# Fitting a helical minibinder to NifW

The binding site on NifW, a nitrogenase-stabilizing and protective protein from Gammaproteobacteria, mixes two kinds of chemistry. Leucines and phenylalanines lie among glutamates, histidines, amide side chains and exposed backbone. A binder has to cover the greasy parts while giving the polar groups something in return for the water they lose.

Target sequence: MNFEEDLESLESAEDFLDYFKLEYDPKVVHVNRLHILQRFHNYLNQGAETMPEDEEAKHAVYKRLMEQAYQDFVVSDALTEKVFKVFHMHEPQTTFVPIEGLFKK

The starting minibinder, 91 residues long: GDEEEAADLAEIAPKPGDDEQVKDLRVIALDFLGDFAGASKRDRRRARRLARRYIRMVARSKNQRLRERLAERLVVALVKLLIRVIIRMKQ

Computed backbone of the complex, before any changes:
């Protein structure tokens, strides 16, 4: 498997998730796609110096980082969907969706 | 050189008169570019060129769906570039 060659065909957050055979909720991805990719990019940068040389091990690391990037937004959505009164829902939520302002409906 | 990088970053940074979507994309792009600080000058320049090109395309587009697609294309392109940088660092 040459991951570098496989990258050429990936064009979306969903493509990365599908490539790594990760299960995901399409609604979470639709809302958070740029943030998920941003988180993945940050994790890649943080792990660059410790990336293993073995191709199979590298693939496993990339998969784990993509999975974590996605999961970071699942838990946030679950807490938001609970009927808890949270003061931040009356104020701008810059820490949750800084990209949301790019694509206001 | 360093002068070219400074000029590129100044062009990428938020500007007076930008709409909110363009301003937000510029902030996001600068965050992504920070991840290339340890990369070669060639790879840092490539990342800056991607950011400049896509930000310009978003700024000129009036179609909100196209703006969203262009923003995702930039982010995916930067992710791919970083992965290639990481692979080259280990060779």
């Amino acid at each position: 498997m040459n991951f570098e060659e496989d990258l050429e065909s990936l064009e979306s957050a969903e493509d990365f998730l599908d490539y790594f055979k990760l299960e995901y909720d399409p609604k979470v991805v639709h809302v958070n796609r740029l943030h998920i990719l941003q988180r993945f990019h940050n994790y890649l940068n943080q792990g660059a110096e410790t990336m293993p040389e073995d191709e199979e091990a590298k693939h496993a690391v990339y998969k784990r980082l993509m999975e974590q990037a996605y999961q970071d937004f699942v838990v946030s959505d679950a807490l938001t969907e609970k009927v808890f009164k949270v003061f931040h829902m009356h104020e701008p939520q810059t820490t949750f969706v800084p990209i949301e302002g790019l694509f206001k409906k | 050189g360093d002068e070219e990088e400074a000029a590129d970053l100044a062009e990428i940074a938020p500007k007076p008169g930008d709409d909110e979507q363009v301003k937000d994309l510029r902030v996001i792009a600068l965050d992504f570019l920070g991840d290339f600080a340890g990369a070669s000058k060639r790879d840092r320049r490539r990342a800056r060129r991607l950011a400049r090109r896509y930000i310009r395309m978003v700024a000129r587009s009036k179609n909100q769906r196209l703006r969203e697609r262009l923003a995702e294309r930039l982010v995916v392109a930067l992710v791919k570039l970083l992965i290639r940088v990481i692979i080259r660092m280990k060779q």

Every structure and outcome described here is computed, and none has been measured. Each trial makes one or more substitutions in the binder and is compared with the parent sequence, the best design up to that point.

## Trial 1: Ala71His and Ile86Tyr

Together, Ala71His and Ile86Tyr are strongly disfavored by the calculation. Position 71 still touches target Leu34, but Tyr86 gives up target Met51 while keeping Leu44 and Ala48. Hydrogen bonds to target Gln38 and His41 also disappear. The added bulk may shift the binder, though neither substitution can be blamed alone.

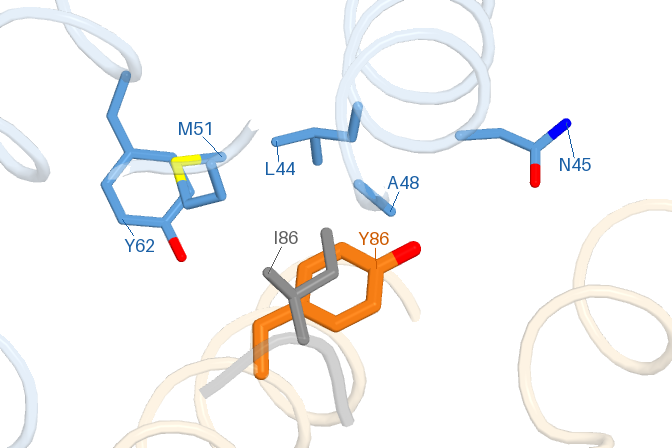
Ile86Tyr, with the old side chain in gray, the new one in orange, and target residues including Leu44, Ala48 and Met51 in blue. Each close-up shows one of several predicted models, with close polar atoms joined by dashes; the text goes by what most predictions agree on, which may be fewer bonds.

## Trial 2: Glu68Gln

Glu68Gln is expected to reduce affinity. It removes a negative charge from the binder's fourth helix, but neither side chain touches the target consistently, so the contacts leave this result unexplained.

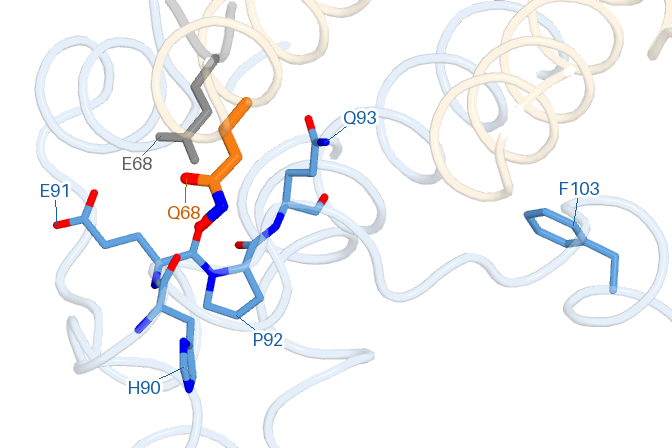
Glu68Gln, shown with target His90, Glu91, Pro92, Gln93 and Phe103.

## Trial 3: Glu68Lys and Arg84Lys

The calculation disfavors Glu68Lys combined with Arg84Lys. Where Arg84 only grazes the target, Lys84 rests against its Glu4 and forms a salt bridge with its Glu8. Lys68 finds no lasting partner, and the backbone of binder Leu78 loses its hydrogen bond to target His41. A new salt bridge does not guarantee a better design overall.

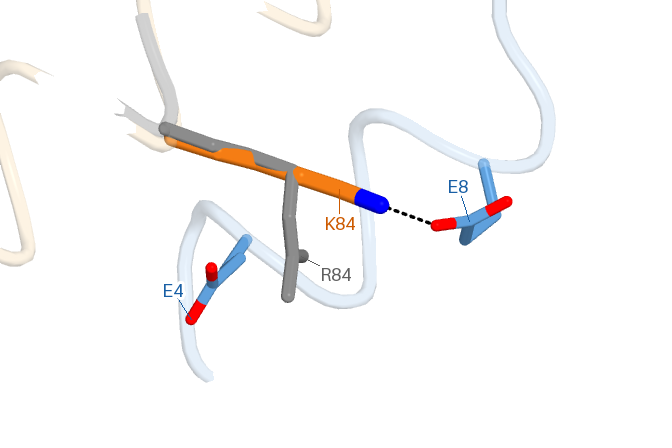
Arg84Lys beside target Glu4 and Glu8.

## Trial 4: Ile86Phe

Ile86Phe is expected to reduce affinity sharply. Isoleucine lies against target Leu44, Ala48 and Met51, whereas phenylalanine meets Leu44 and Asn45, and binder Leu82 loses its own contact with Leu44. Taken with the tyrosine variant, this suggests that a branched aliphatic side chain fits here better than a broad ring.

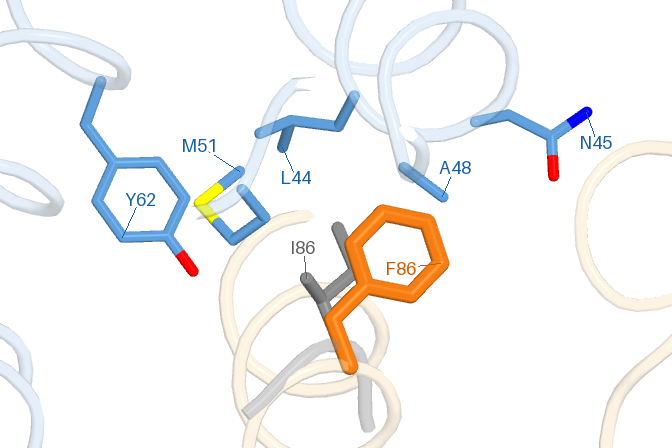
Ile86Phe among target Leu44, Asn45, Ala48 and Met51.

## Trial 5: Gln64Met and Glu72Val

Pairing Gln64Met with Glu72Val is heavily disfavored by the calculation. Position 64 has no regular target partner before or after. Glu72 makes a salt bridge with target Arg33 and a hydrogen bond to the backbone of target Ala13, and valine can supply neither. Binder Glu68 takes up a bridge to Arg33, apparently without compensating. Position 72 is the likelier cause, although it is not isolated here.

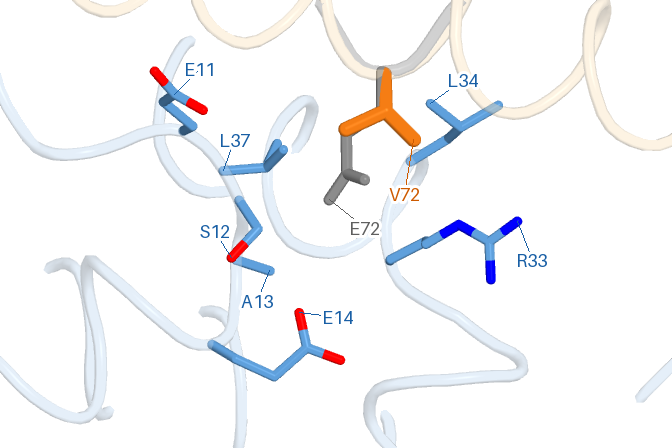
Glu72Val near target Ser12, Ala13, Arg33 and Leu34.

## Trial 6: Lys80Gly

A large drop in affinity is expected from Lys80Gly. The lysine donates hydrogen bonds to the backbone of target Leu7, Glu8 and Leu10, where a helix gives way to a loop. Exposed carbonyl oxygens at a helix end suit a positive amine. Glycine merely brushes Leu7, and its flexibility may also weaken the binder's helix.

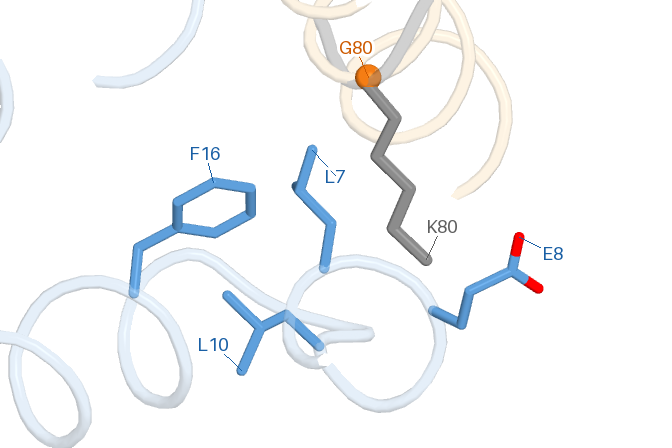
Lys80Gly with target Leu7, Glu8, Leu10 and Phe16.

## Trial 7: Ala71Ser

Ala71Ser is favored by the calculation and joins the parent sequence, the first substitution to be kept. Serine touches target Leu34 just as alanine does, while over on the second helix, binder Asp35 gains a hydrogen bond to target Asn42. The hydroxyl shows no new target partner, so the benefit may come from a small change in how the binder sits.

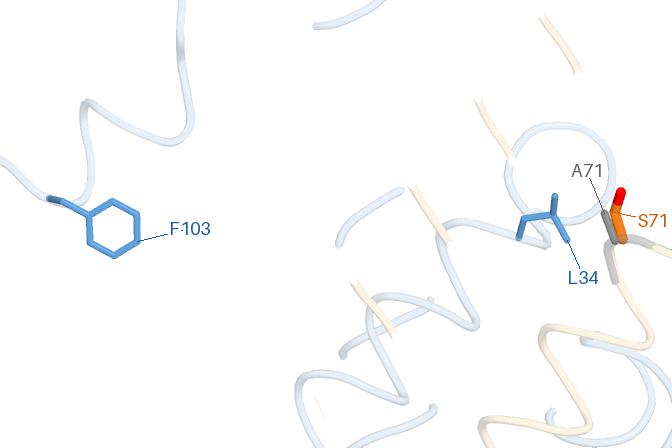
Ala71Ser with target Leu34 and Phe103.

## Trial 8: Glu72Asp

Glu72Asp is expected to reduce affinity relative to the new parent sequence. Aspartate retains the salt bridge with target Arg33 but loses target Ser12, Leu34 and the hydrogen bond to the Ala13 backbone. Binder Asp35 also releases target Asn42, and binder Val76 leaves target Phe16. In this background, the shorter reach seems to matter even with the charge preserved.

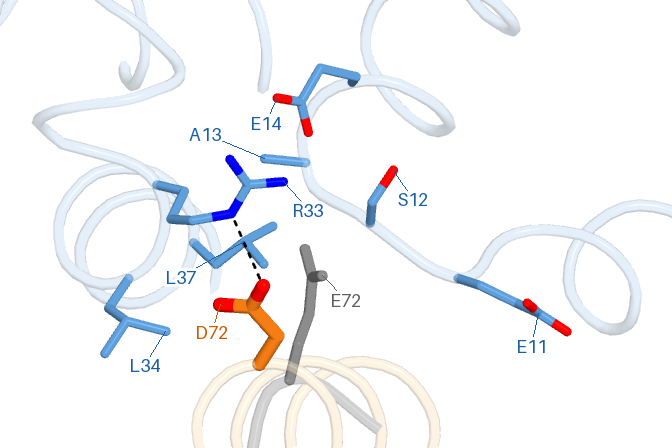
Glu72Asp near target Ser12, Ala13, Arg33 and Leu34.

## Trial 9: Asp2Glu

Asp2Glu leaves predicted affinity about the same and is not kept. Neither acid engages the target from this spot in the binder's first helix, so an extra methylene has little to act on.

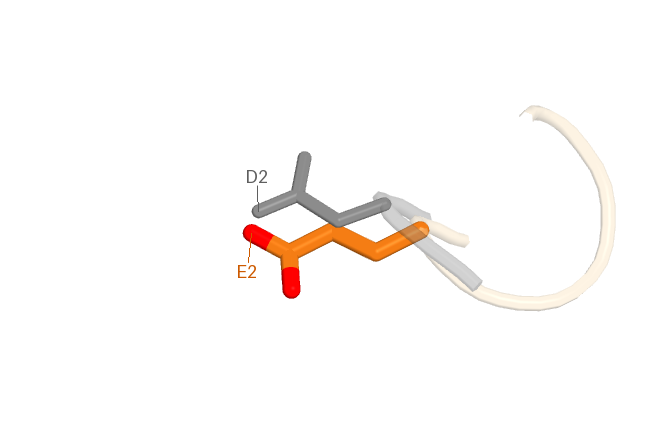
Asp2Glu, with no target residue near enough to be drawn.

## Trial 10: Asp35Leu

The calculation strongly disfavors Asp35Leu. Aspartate hydrogen-bonds to target His41, Asn42 and Asn45. Leucine, similar in shape, still covers His41 and Asn45 but cannot make those bonds, and binder Asp31 loses its bonds to target Gln38 and Asn42 too. Covering polar groups without satisfying them is the probable cost.

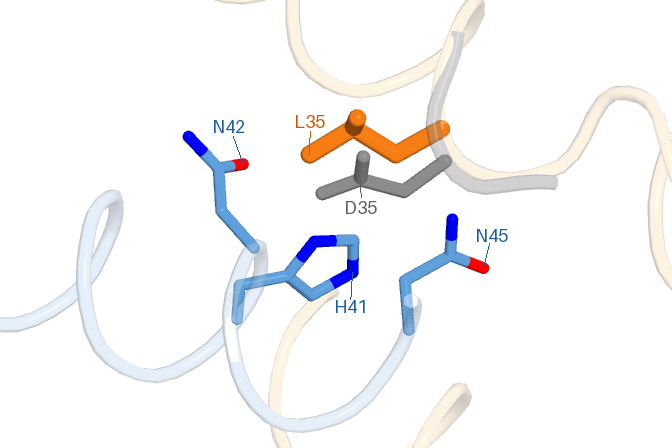
Asp35Leu facing target His41, Asn42 and Asn45.

## Trial 11: Asp24Glu and Lys90His

Asp24Glu and Lys90His together are expected to enhance affinity, and both are carried forward. The longer Glu24 reaches target His35 with a hydrogen bond that aspartate lacks. At position 90, histidine bonds to the target backbone at Ala48 instead of Met51, and lies against target Glu49 and Met51. Either change could account for the gain, which comes even as binder Val76 loses contact with target Phe16.

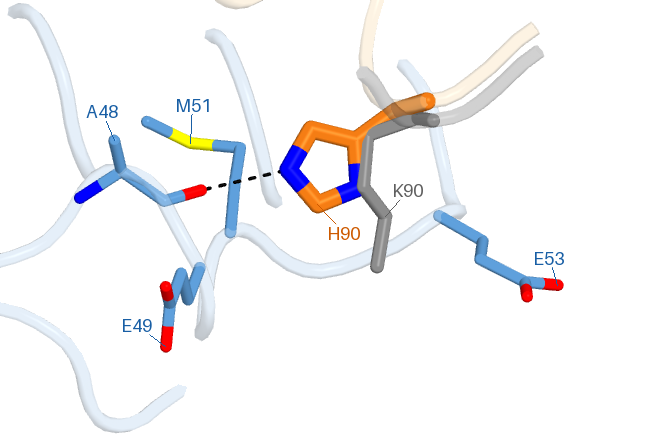
Lys90His beside target Ala48, Glu49, Met51 and Glu53.

## Trial 12: Val76Phe

With Val76Phe, expected affinity falls steeply. The ring keeps valine's contacts with target Glu11 and Ser12 and adds Leu10, Phe16 and Leu37. Meanwhile, binder Asp31 loses its hydrogen bonds to target Gln38 and Asn42, and binder Asp35 its bond to Asn42. The ring may act as a wedge, adding local contact at the expense of the other helix.

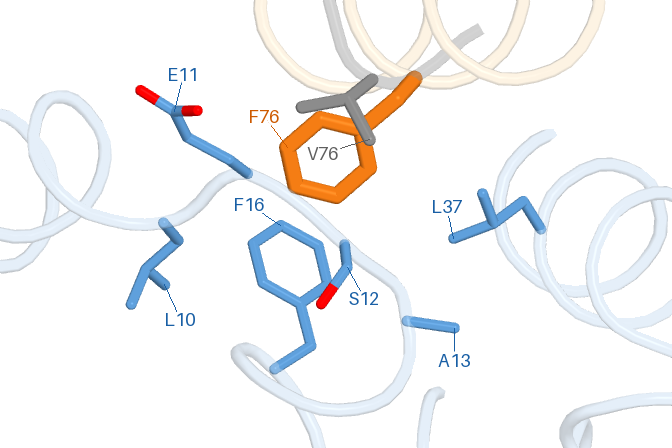
Val76Phe among target Leu10, Glu11, Ser12, Phe16 and Leu37.

## Trial 13: Met89Glu

Met89Glu is disfavored by the calculation. Methionine rests on target Ala48 and Glu49, while glutamate holds on to neither, and binder His90 also loses Glu49. Replacing a nonpolar side chain with an acid beside a target acid plausibly trades a useful contact for repulsion.

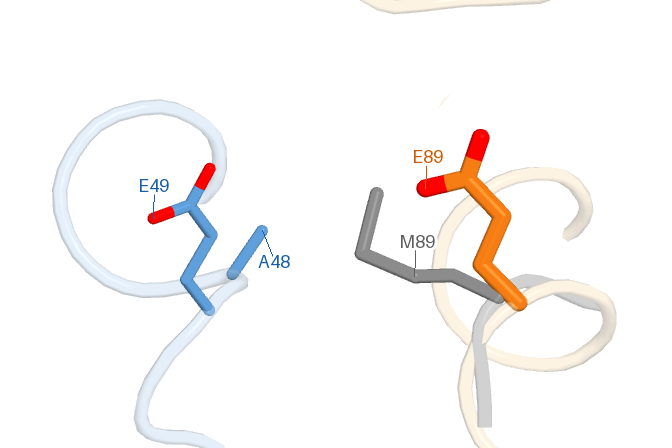
Met89Glu next to target Ala48 and Glu49.

## Trial 14: Val76Arg

Val76Arg is expected to reduce affinity. The binder adopts a different pose, in which arginine only skims target Arg33 and valine's contacts with target Glu11 and Ser12 are gone. As with phenylalanine, the likely difficulty is too much side chain for the space.

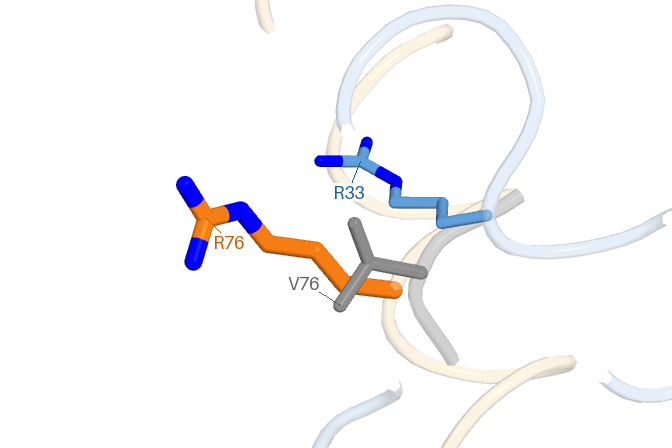
Val76Arg near target Arg33, with the old binder superimposed on the new pose.

## Trial 15: Leu78Phe

The calculation is essentially indifferent to Leu78Phe, so leucine stays. Both residues hydrogen-bond to target His41 through their backbone, which may explain why the side chain matters little. Elsewhere, binder Val76 regains target Phe16 while binder Glu24 loses target His35.

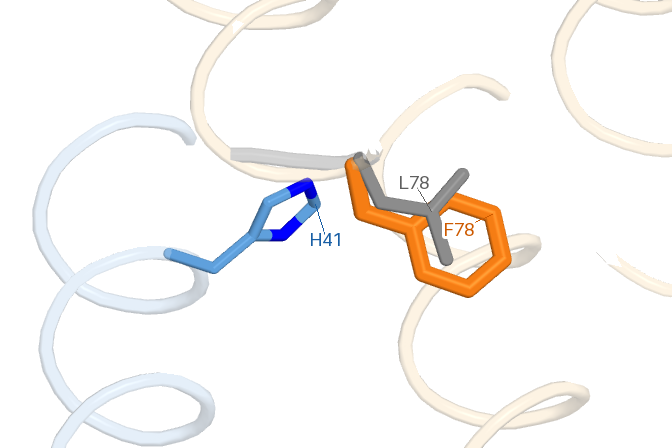
Leu78Phe beside target His41.

## Trial 16: Glu72Asp

Made in a parent sequence that now carries Glu24 and His90, Glu72Asp has little effect on predicted affinity and is not adopted. It again keeps the salt bridge to target Arg33 and loses target Ser12 and Ala13, while binder Asp35 rearranges its bonds around target His41. The contrast with trial 8 suggests that the cost of a shorter acid depends on the rest of the binder.

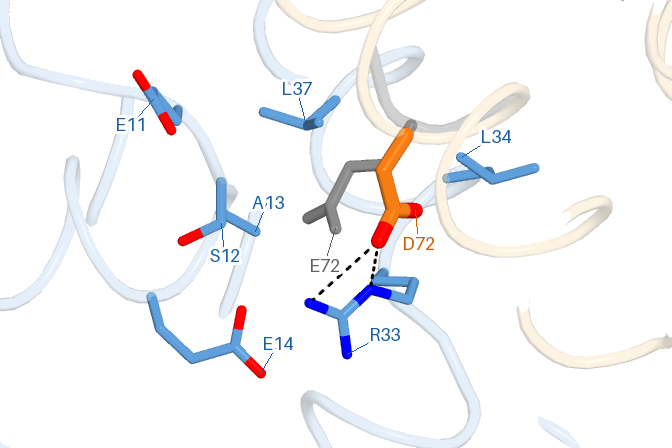
Glu72Asp with target Ser12, Ala13, Glu14 and Arg33.

## Trial 17: Ser71Asn

Ser71Asn is neither favored nor disfavored by the calculation, and serine remains. Asparagine preserves the contact with target Leu34, so the position appears to accept another modest polar residue. Binder Glu24 loses its bond to target His35 without evident cost, as in trial 15.

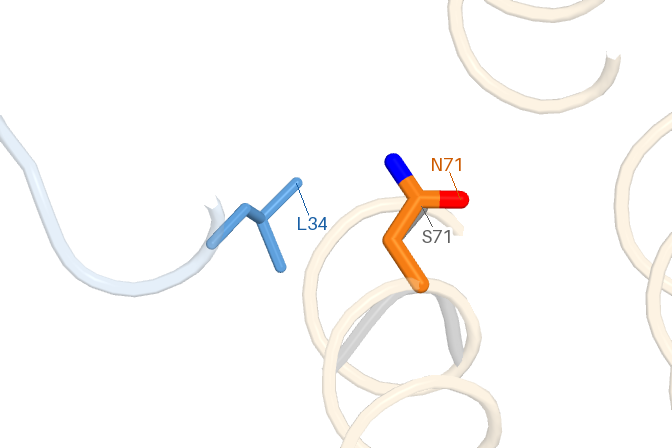
Ser71Asn against target Leu34.

## Trial 18: Phe32Met

Phe32Met is expected to enhance affinity and is kept. Methionine touches the same target residues as the ring, Gln38 and His41. On the binder's fourth helix, Val76 regains target Phe16 and Val79 adds target Leu37. A slimmer, more flexible side chain may let that helix settle onto the hydrophobic surface.

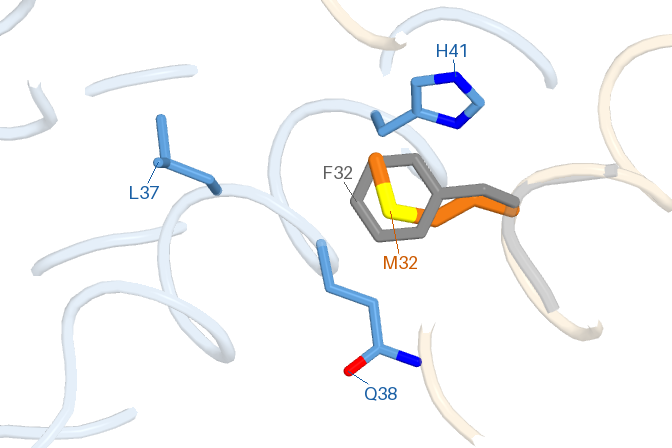
Phe32Met with target Leu37, Gln38 and His41.

## The final design: Asp24Glu, Phe32Met, Ala71Ser and Lys90His

The best design carries these four substitutions. The calculation strongly favors it over the starting minibinder, and its interface is predicted with confidence.

Final sequence: GDEEEAADLAEIAPKPGDDEQVKELRVIALDMLGDFAGASKRDRRRARRLARRYIRMVARSKNQRLRERLSERLVVALVKLLIRVIIRMHQ

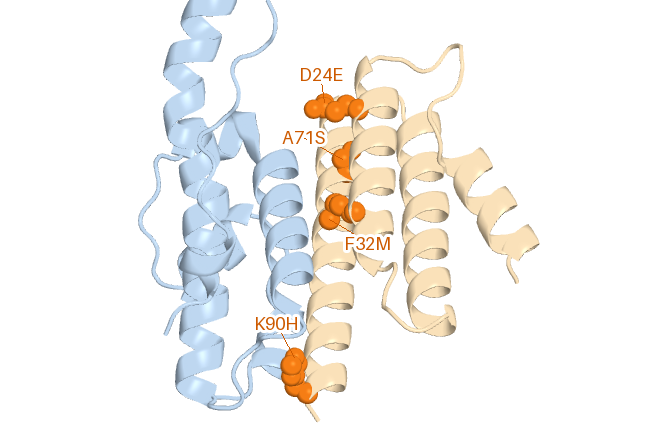
The final complex, with the target in pale blue, the binder in pale orange and the side chains that differ from the start as orange spheres.

## What NifW wants from a binder

The predictions favor an aliphatic stripe along the binder's fourth helix: Val75, Val76, Val79, Leu82, Ile83 and Ile86, covering target residues such as Phe16, Leu37, Phe40 and Leu44. Polar anchors flank it. Binder Lys80 bonds to exposed target backbone, and an acid at 72, most reliably glutamate, pairs with target Arg33.

On the binder's second helix, the favored designs offer Asp31 and Asp35 as hydrogen-bond partners for target Gln38, His41, Asn42 and Asn45, with methionine preferred to phenylalanine at 32. Around the rim, they carry a small polar residue at 71, methionine at 89, and Glu24 together with His90.

The calculations argue against aromatic rings at 86, large side chains at 76, an acid at 89, and removing the polar groups at 35, 72 or 80. They also prefer keeping binder Glu68, for unclear reasons. Extra contact at one position is best judged by what happens to the hydrogen bonds across the rest of the interface.